# Reading binder replacements against a DUF58 protein

The target is a DUF58 domain-containing protein from Verrucomicrobiales.

Target sequence: MRATLNTDEWRALLIQAREWARVLKLPFRRQRWRGQSGEFQGTGVGSSLDFQDHRAYIPGDDPRQINWQAYARTGTYTMKLYREEVRPLVDLVVDVSPSMAAFPAKGQRVQELVAYALEASLQAGAAVRCFCINGADHRHVELEAMLAGRWQEEWVGLTKSKAEMPPALSRVPWRAGALRLCISDLLFPTEPEHLLLPLSQNKGRGIVFAPAAAEEANPDWDGNYEFEDAETTTLHERRVEPDLLQRYLQAYTRHFELWKGAAIKHGVALAPVSAEGDFLTALRREGMPSGAVETA

Starting minibinder: MSEDEKRVTITLKVEIISKNSKEPKYVTIEVNGKKSSSELSIYLLKFFLVMLFGKDEDSTYKVEAIITDEDGKKEIEYYEFEYYYRR

This is the structural model for those sequences.
């Protein structure tokens, strides 16, 4: 089951998340404007607006917006183009599949990530839309319900499905140009592009926060596996050796290597977030190098 | 010994039915681990199963999960899930 927080516990977590969001920010503006005239500009996150280029004057344009300094240099009427200042857009999707709450510490880290994502978005003045998803099924959750902690009810409502599959992010009505936050542990074998492309297509910018329990990367196991033929009445052998654990670790390591590589290829910031220890420390460790978060 | 330090044997007896095959496959997995981590272990073993047998095709998994304590007492749980590899 999961670490469901009551109203008071959730409220306290949101208060804590406000402090986290003052220290680590979502990257609404970075990347596209490095190296330009020293002013921040971008096609960055959402509908950000910065200073703009010039274009030639066309009859009908407002002559008060002519760049007279450019005219003095070139002899050509040109317009000052201003980028409109717009609110950032954030689309948040929370994977509420059973694995997200299979371990209490991970379930707690999921709640911390949701609270952080909400508060960091709100501190930036973003227009926030939220969804919960389990496999093929998703539901829009009102921002007010997210802030009240009622999104946790979706763990019950969406987790009753017997079908397991990667979150069908292509079915989410992503806004063009939004910062697209996905909170999912990624513990489903699939081609990473199946999940990552919906996060970046149509001018989106994707961030994946992947909560991870230490035991997932290094379970304390001693065991084996074997095929058992249904026509055979005898189980011939069972071997106690690290072969199962070694095979598991190889698969686990390969899985996340593939996902990290695909995330870089598709411009998605993928940040594993350890379920161990202090939240801000865990978020910073992979969130900073991946570009999922930045210092204020 | 506290519950957190007790160990159990987790046995998964799995029937795997692939959409491209009418013949089921049977897999038995057996691990020893901490009782306090048994639910996590079952979830990780399920992920491992799908990594081994769910590639390239949709599959149905019928699972008998047996947790055996140090005294030989068994708790058995049955469940079934479908895994869709792609679309």
């Amino acid at each position: 089951m999961r670490a469901t927080l009551n109203t008071d516990e959730w409220r306290a977590l949101l208060i804590q998340a406000r402090e986290w969001a003052r220290v680590l920010k979502l990257p609404f503006r970075r990347q596209r404007w490095r190296g330009q005239s020293g002013e921040f500009q971008g096609t960055g996150v959402g509908s950000s607006l910065d200073f703009q280029d010039h274009r030639a004057y066309i009859p009908g344009d407002d002559p008060r917006q002519i760049n007279w300094q450019a005219y003095a240099r070139t002899g050509t009427y040109t317009m000052k183009l201003y980028r409109e200042e717009v609110r950032p857009l954030v689309d948040l999707v929370v994977d509420v599949s059973p694995s997200m709450a299979a371990f209490p510490a991970k379930g707690q880290r999921v709640q911390e990530l949701v609270a952080y994502a909400l508060e960091a978005s709100l501190q930036a003045g973003a227009a926030v839309r939220c969804f919960c998803i389990n496999g093929a099924d998703h539901r829009h959750v009102e921002l007010e319900a997210m802030l009240a902690g009622r999104w946790q009810e979706e763990w019950v409502g969406l987790t009753k499905s017997k079908a397991e599959m990667p979150p069908a992010l292509s079915r989410v009505p992503w806004r063009a140009g939004a910062l697209r936050l996905c909170i999912s542990d990624l513990l489903f074998p699939t081609e990473p592009e199946h999940l990552l492309l919906p996060l970046s297509q149509n001018k989106g910018r994707g961030i994946v926060f992947a909560p991870a329990a230490a035991e997932e990367a290094n379970p304390d196991w001693d065991g084996n596996y074997e095929f058992e033929d249904a026509e055979t009445t005898t189980l011939h052998e069972r071997r106690v050796e690290p072969d199962l654990l070694q095979r598991y670790l190889q698969a686990y390591t390969r899985h996340f290597e593939l996902w990290k590589g695909a995330a870089i290829k598709h411009g998605v910031a993928l940040a594993p977030v350890s379920a161990e220890g202090d939240f801000l420390t865990a978020l910073r460790r992979e969130g900073m190098p991946s570009g999922a978060v930045e210092t204020a | 010994m506290s519950e957190d330090e007790k160990r159990v044997t987790i046995t998964l007896k799995v029937e795997i039915i692939s959409k491209n095959s009418k013949e089921p496959k049977y897999v038995t997995i057996e691990v020893n681990g901490k009782k306090s981590s048994s639910e996590l272990s079952i979830y990780l073993l399920k992920f491992f199963l799908v990594m081994l047998f769910g590639k390239d095709e949709d599959s149905t998994y019928k699972v008998e999960a047996i947790i055996t304590d140090e005294d030989g007492k068994k708790e058995i749980e049955y469940y079934e899930f479908e895994y869709y590899y792609r679309r």

None of these binders was made or tested; their structures and binding effects are all computed predictions.

## Serine in place of Asn20, isoleucine in place of Val31, alanine in place of Lys46, valine in place of Met51

How does this step compare with the parent, the best design so far?

Prediction: It is a much poorer predicted binder, so the starting design remains the parent.

The binder's helix loses Lys46's salt bridge to target Glu164 and Met51's packing against target Pro189. On the binder's second strand, Ile31 keeps target Trp221 but loses Leu244, and the pose shifts. Loop position 20 has no lasting contact either way.

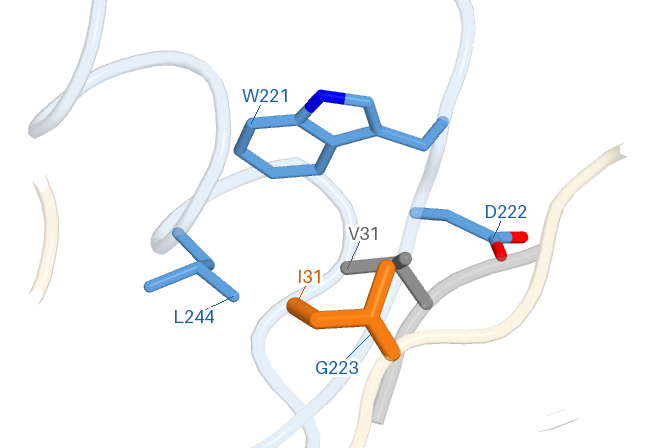
Isoleucine (orange) in place of Val31 (gray), with target Trp221, Asp222, Gly223 and Leu244 (blue). These views use one predicted model apiece and draw its polar contacts as dashes; the text goes by what most predictions agree on, which may be fewer bonds.

## Proline in place of Gly33, tyrosine in place of Phe81

What comes of changing these two strand positions?

Prediction: The pair is predicted to be harmful and is dropped.

Pro33 gains packing against target Trp221, but Tyr81 only grazes target Glu164, against which phenylalanine rested. Binder Arg7 also loses its salt bridge to target Asp220. Either replacement could be responsible.

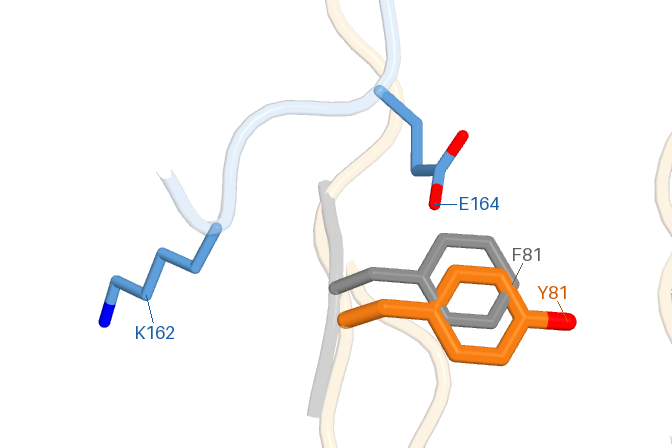
Tyrosine in place of Phe81, with target Lys162 and Glu164.

## Alanine in place of Met51, leucine in place of Tyr79, proline in place of Tyr84, glycine in place of Arg86

How do changes to the helix, last strand and tail fare together?

Prediction: They give a poorer predicted binder, and the parent stays.

Proline has no backbone NH and cannot pair as Tyr84 did with target Glu164; packing against target Ala163 and Met165 goes too. Ala51 no longer reaches target Pro189, and Gly86 gives up a salt bridge to target Glu191. Position 79 stays off the interface.

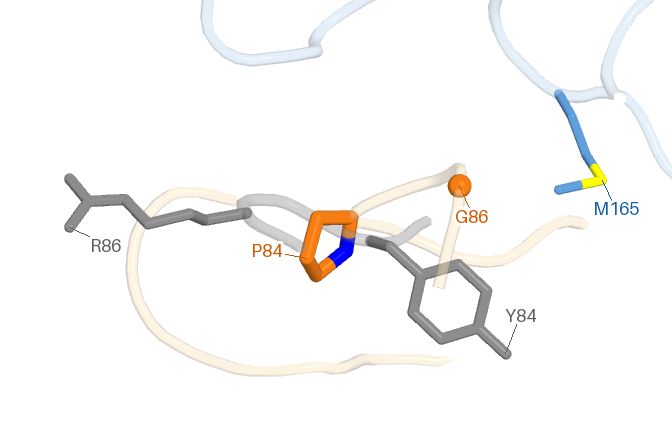
Proline in place of Tyr84 and glycine in place of Arg86, with target Met165 and the old binder overlaid on the new pose.

## Arginine in place of Glu82, tryptophan in place of Tyr83

What follows from a charge reversal and a larger ring on the last strand?

Prediction: These replacements are predicted to be harmless but bring no gain, so the parent is retained.

Arg82 keeps its backbone hydrogen bond to target Glu164, though not to Lys162. Trp83 covers the same target residues as tyrosine, plus Met165, but loses the hydrogen bond to Pro189's backbone. Gains and losses may balance.

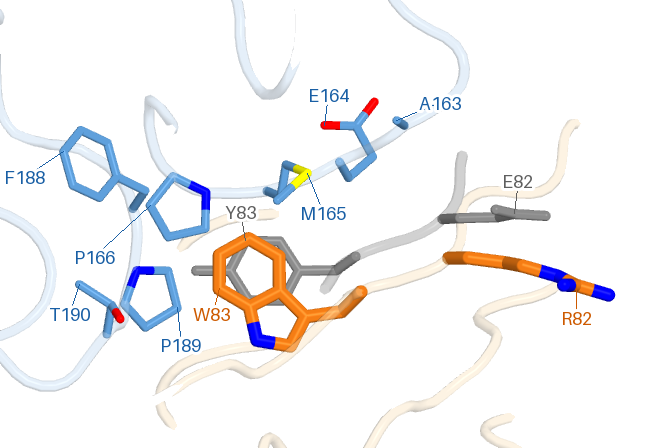
Tryptophan in place of Tyr83 and arginine in place of Glu82, with target Glu164, Pro166, Phe188 and Pro189.

## Glutamine in place of Glu30, histidine in place of Tyr43, threonine in place of Tyr83, glutamate in place of Tyr85

What happens when three tyrosines change at once?

Prediction: Predicted binding is about the same, and the parent stands.

Gln30 preserves backbone pairing with target Asn224, and helix residue His43 adds target Pro98 and Ser99 to its contact with Ala102. Thr83 and Glu85 both lose hold of the target's Pro189 loop. Those two rings may be dispensable, or His43 may compensate.

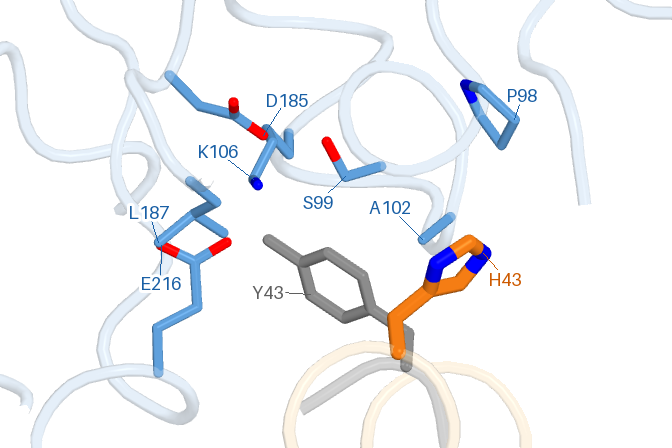
Histidine in place of Tyr43, with target Pro98, Ser99 and Ala102.

## Glycine in place of Val50, asparagine in place of Met51

How does the helix respond to these neighboring replacements?

Prediction: The pair is predicted to be very harmful and is discarded.

Both original side chains lay against target Pro189; their replacements merely brush it. A proline ring offers a nonpolar surface, which glycine cannot cover and asparagine suits poorly. Glycine may also loosen the helix.

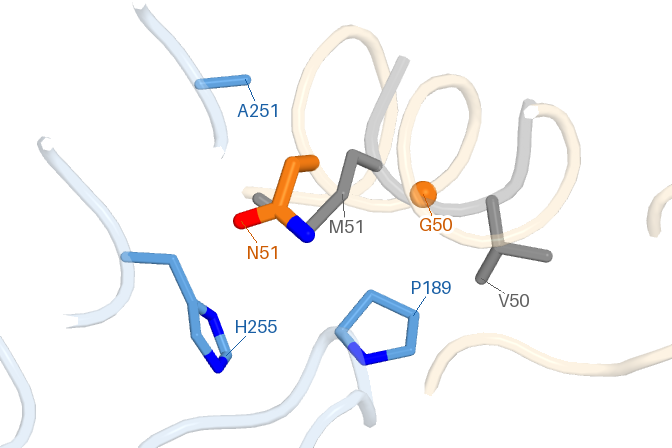
Asparagine in place of Met51 and glycine in place of Val50, with target Pro189, Ala251 and His255.

## Proline in place of Ser41, leucine in place of Phe81, lysine in place of Tyr84, glutamine in place of Arg87

Where does this combination leave the design?

Prediction: It is a poorer predicted binder than the parent, which remains.

Helix residue Pro41 meets target Phe103 but gives up serine's hydrogen bond to Trp221, and binder Leu44 and Leu45 leave that ring too. Leu81 and Lys84 lose contact with the target's Glu164 loop. A new backbone hydrogen bond from Gln87 to target His194 apparently cannot compensate.

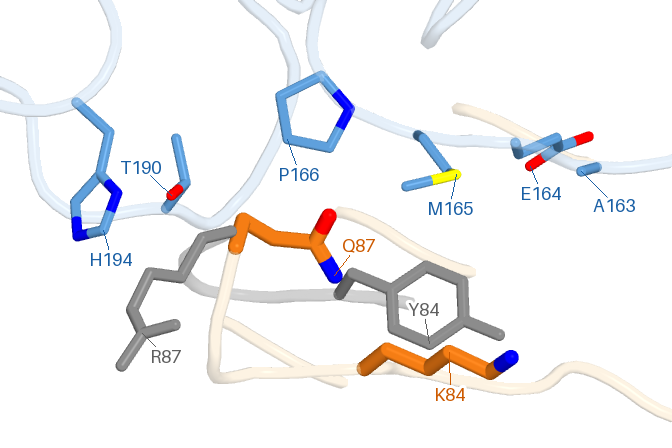
Glutamine in place of Arg87 and lysine in place of Tyr84, with target Ala163, Glu164, Met165 and His194.

## Threonine in place of Gly33, glutamine in place of Arg87

What do these strand and tail replacements bring?

Prediction: The result is a better predicted binder and becomes the parent, carrying both forward.

Gly33 only skimmed target Asp220, whereas threonine, with its hydroxyl, hydrogen-bonds to that residue's backbone. Binder Ile29 also gains target Leu244. Position 87 trades a faint contact with target His194 for one with Met165, making Thr33 the likelier contributor, though it is not tested alone.

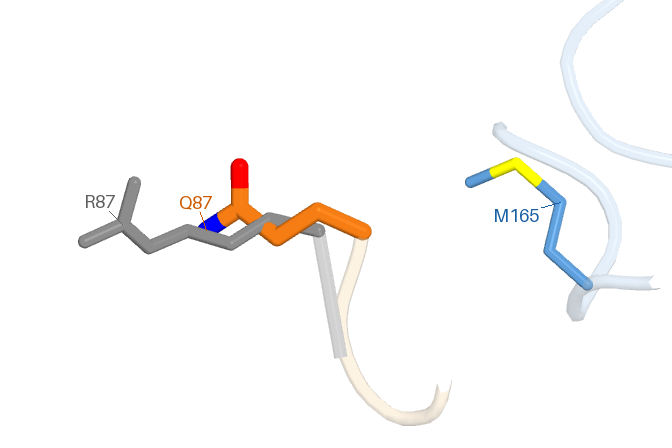
Glutamine in place of Arg87, with target Met165.

## Lysine in place of Glu23, leucine in place of Ser37, isoleucine in place of Ser41, leucine in place of Phe48

How does this mix of loop and helix changes compare?

Prediction: It is predicted to be harmful, so the parent is kept.

Phe48 spanned target Tyr225, Leu244, Arg247 and Tyr248; the smaller leucine holds only Tyr248. Ile41 still touches target Trp221 but has no hydroxyl to bond with it. These losses seem to outweigh new packing by Lys23 against target Glu231 and by Leu37 against Phe103 and Glu215.

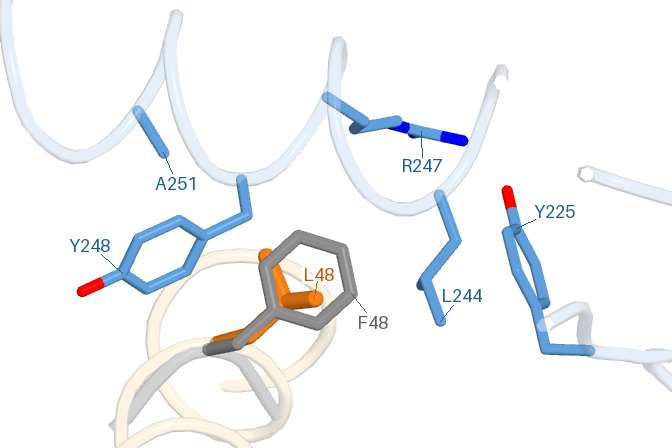
Leucine in place of Phe48, with target Tyr225, Leu244, Arg247 and Tyr248.

## Phenylalanine in place of Leu44, arginine in place of Lys46, tryptophan in place of Phe48, leucine in place of Glu82

What is the effect of bulkier helix residues alongside a strand change?

Prediction: This is a far poorer predicted binder and is set aside.

Phe44 gains target Leu187 but loses Tyr248, while Trp48 loses target Arg247. Arg46 keeps the salt bridge to target Glu164, but Leu82 loses its backbone bond there. Binder Thr33's hydrogen bond also disappears. The larger rings may keep the helix from seating as before.

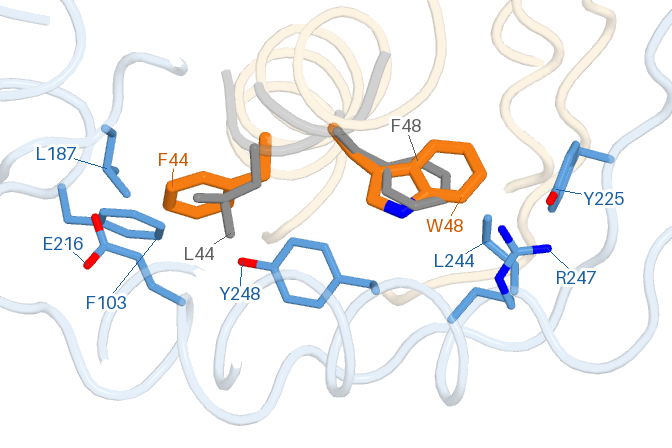
Tryptophan in place of Phe48 and phenylalanine in place of Leu44, with target Leu187, Tyr225, Leu244 and Tyr248.

## Alanine in place of Arg7, lysine in place of Glu23, serine in place of Asn32, isoleucine in place of Leu40

How do these scattered replacements add up?

Prediction: Together they are predicted to be harmful, leaving the parent in place.

Ala7, on the first strand, cannot form arginine's salt bridge to target Asp220. Ser32 keeps its backbone bond to target Asp222, Ile40 stays against Phe103, and Lys23 gains Ala230 and Glu231. The missing charge is a plausible cause, although binder Tyr84 also loses its pairing with target Glu164.

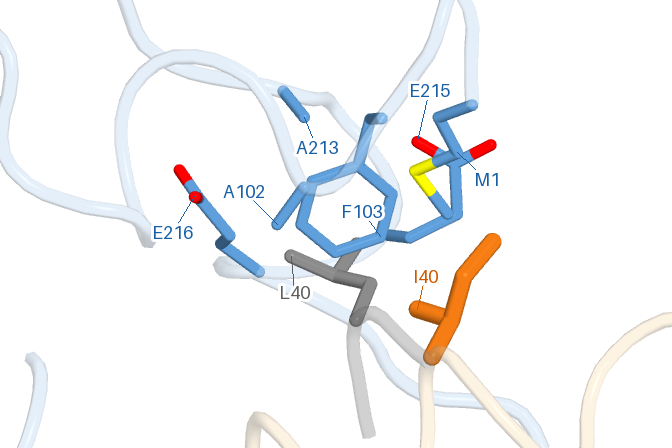
Isoleucine in place of Leu40, with target Ala102, Phe103 and Glu215.

## Serine in place of Tyr43, leucine in place of Phe47, proline in place of Phe48, asparagine in place of Tyr83

What results from exchanging four aromatic residues?

Prediction: A much poorer predicted binder results, and none is kept.

Leu47 loses target Leu187 and Phe188, retaining only His255. Pro48 holds only target Tyr248 and may distort the helix. Ser43 and Asn83 scarcely reach target Ser99 and Pro189, respectively. Since an earlier step tolerates other replacements at 43 and 83, the phenylalanines are the stronger suspects.

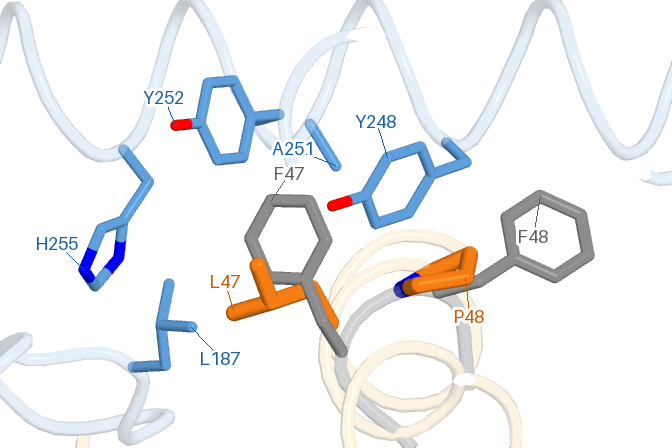
Leucine in place of Phe47 and proline in place of Phe48, with target Leu187, Tyr248 and His255 and the old binder overlaid on the new pose.

## Isoleucine in place of Val31, proline in place of Asn32, asparagine in place of Met51, glycine in place of Arg86

What happens when the second strand changes along with the helix and tail?

Prediction: The predicted harm is large, and the parent stays.

Pro32 loses the backbone hydrogen bond to target Asp222. As in the first step, Ile31 loses target Leu244 and the pose shifts. Asn51 exchanges target Pro189 and His255 for Ala251. Position 86 has no lasting contact in either design, which points toward the other three.

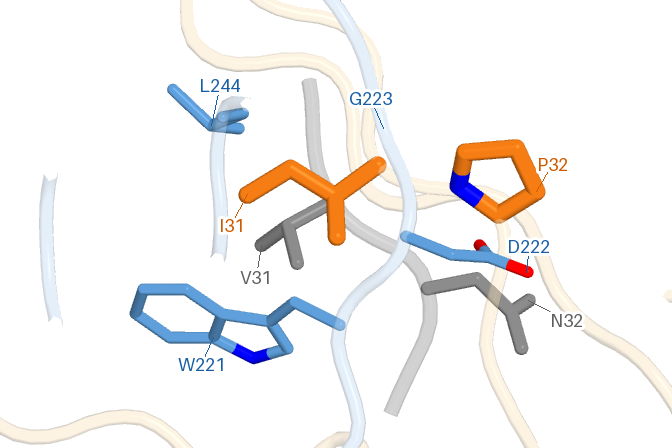
Isoleucine in place of Val31 and proline in place of Asn32, with target Trp221, Asp222, Gly223 and Leu244.

## Serine in place of Glu23, isoleucine in place of Val27, isoleucine in place of Ser41, methionine in place of Lys46

How does a less charged binder fare?

Prediction: These replacements are predicted to be strongly harmful and are dropped.

Ile27 gains packing against target Phe227, and Ser23 remains peripheral. However, uncharged Met46 loses the salt bridge to target Glu164, and Ile41 loses the hydrogen bond to Trp221. Binder Leu44 leaves Trp221 too, suggesting that these polar links help position the helix.

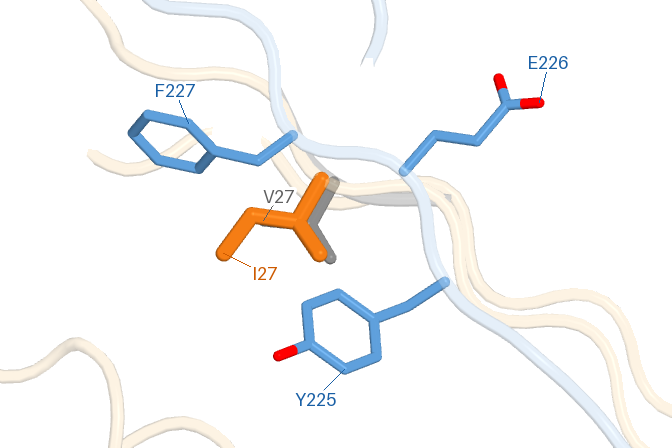
Isoleucine in place of Val27, with target Tyr225, Glu226 and Phe227.

## Valine in place of Leu44, threonine in place of Leu45, leucine in place of Phe47, phenylalanine in place of Tyr84

What do smaller side chains do at these positions?

Prediction: They make a far poorer predicted binder, so the parent holds.

Leu47 keeps target Leu187 but loses Phe188 and His255. Val44 trades target Glu216 for Pro219, Thr45 still meets Trp221, and Phe84 preserves tyrosine's contacts. These modest changes only partly explain the drop; valine and threonine, both branched near the backbone, may also weaken the helix.

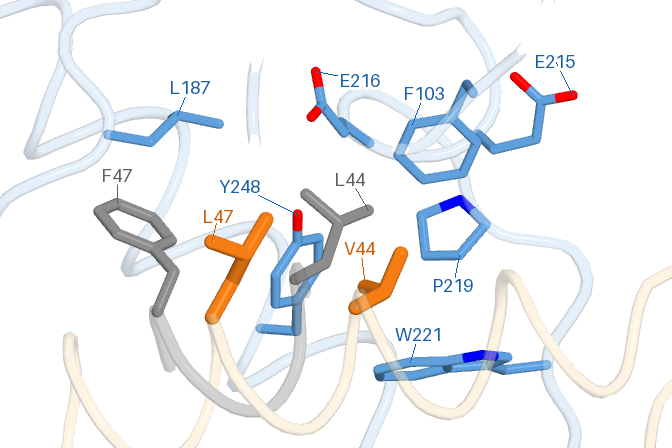
Valine in place of Leu44 and leucine in place of Phe47, with target Leu187, Glu216, Trp221 and Tyr248.

## Histidine in place of Ile29, glutamate in place of Asn32, asparagine in place of Ser37, threonine in place of Val50

Where do these polar replacements lead?

Prediction: They are predicted to be helpful, and all four pass into the new parent.

His29 hydrogen-bonds to target Glu226 while keeping Leu244, and Asn37 adds a hydrogen bond to target Asp220. Glu32 keeps its backbone bond to Asp222 and now packs there; Thr50, shaped like valine, retains target Pro189. Binder Arg7 gains a salt bridge to Asp222.

The strand pairing also slides by one residue: binder Tyr26, Thr28 and Glu30 now meet target Asp229, Phe227 and Tyr225. Better polar matching may explain the gain, but no single replacement can be credited.

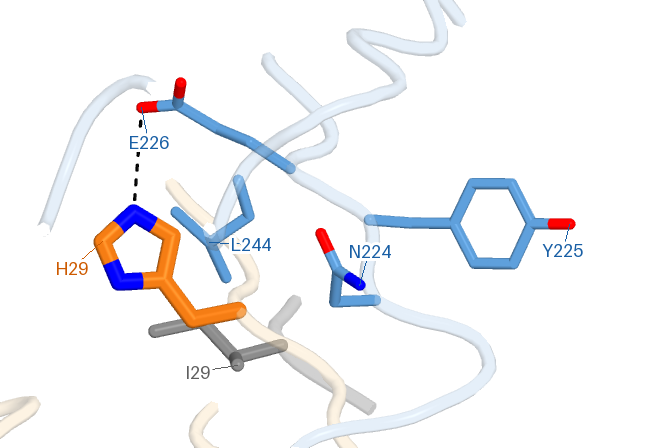
Histidine in place of Ile29, with target Asn224, Tyr225, Glu226 and Leu244.

## Lysine in place of Phe81, glycine in place of Arg86

What follows from these changes near the binder's tail?

Prediction: The design is a much poorer predicted binder, and the parent is retained.

Phe81 packed against target Glu164 and Arg86 against target His194; both replacements make only glancing contact. Despite its opposite charge, Lys81 forms no salt bridge to Glu164. Farther away, binder Arg7's salt bridge to target Asp220 and His29's hydrogen bond to Glu226 disappear.

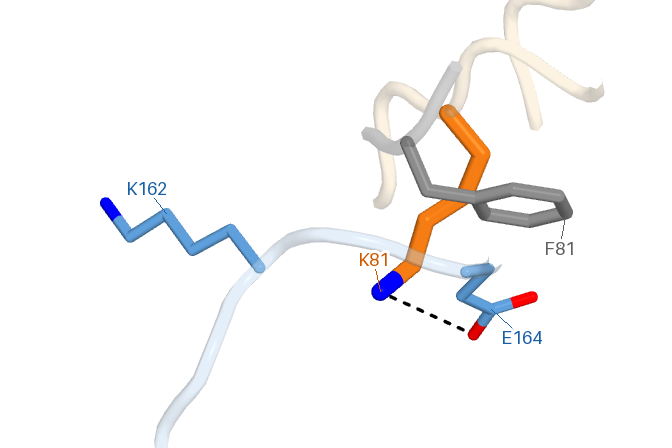
Lysine in place of Phe81, with target Lys162 and Glu164.

## What this target wants from a binder

The best predicted binder is the starting design with His29, Glu32, Thr33, Asn37, Thr50 and Gln87, and its modelled interface is confident.

Final sequence: MSEDEKRVTITLKVEIISKNSKEPKYVTHEVETKKSNSELSIYLLKFFLTMLFGKDEDSTYKVEAIITDEDGKKEIEYYEFEYYYRQ

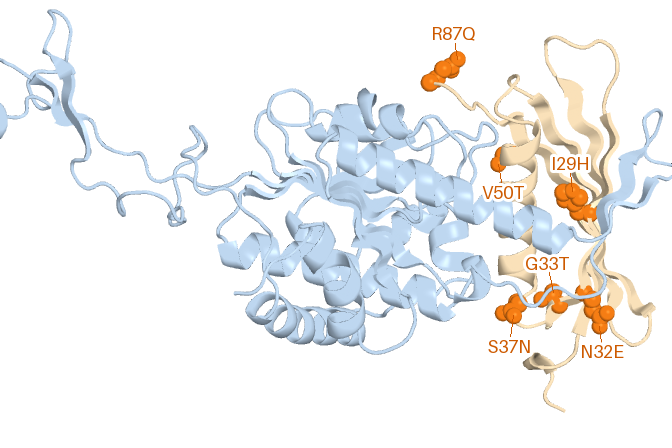
The final complex, with the target pale blue, the binder pale orange and side chains that differ from the start as orange spheres.

Because every step combines replacements, preferences at single positions are inferences. The predictions favor a binder helix with closely fitted nonpolar side chains: Leu44 and Leu45 against target Trp221, Phe47 against Leu187, Phe188 and His255, Phe48 against Leu244 and Tyr248, and Met51 against Pro189. They also favor keeping Ser41's hydroxyl for target Trp221 and Lys46's charge for Glu164.

Along the target's edge from Asp220 to Asp229, the predictions favor backbone pairing, a compact Val31, and partners for the acidic residues: binder Arg7, His29, Thr33 and Asn37. At the target's Glu164 loop, they favor Phe81's ring and backbone bonds from binder positions 82 and 84. Binder positions 43, 83 and 85 appear more forgiving.

The predictions disfavor proline in the helix or paired segments, shrinking Phe47 or Met51, resizing Leu44 or Phe48 in either direction, and giving up polar anchors for extra nonpolar contact.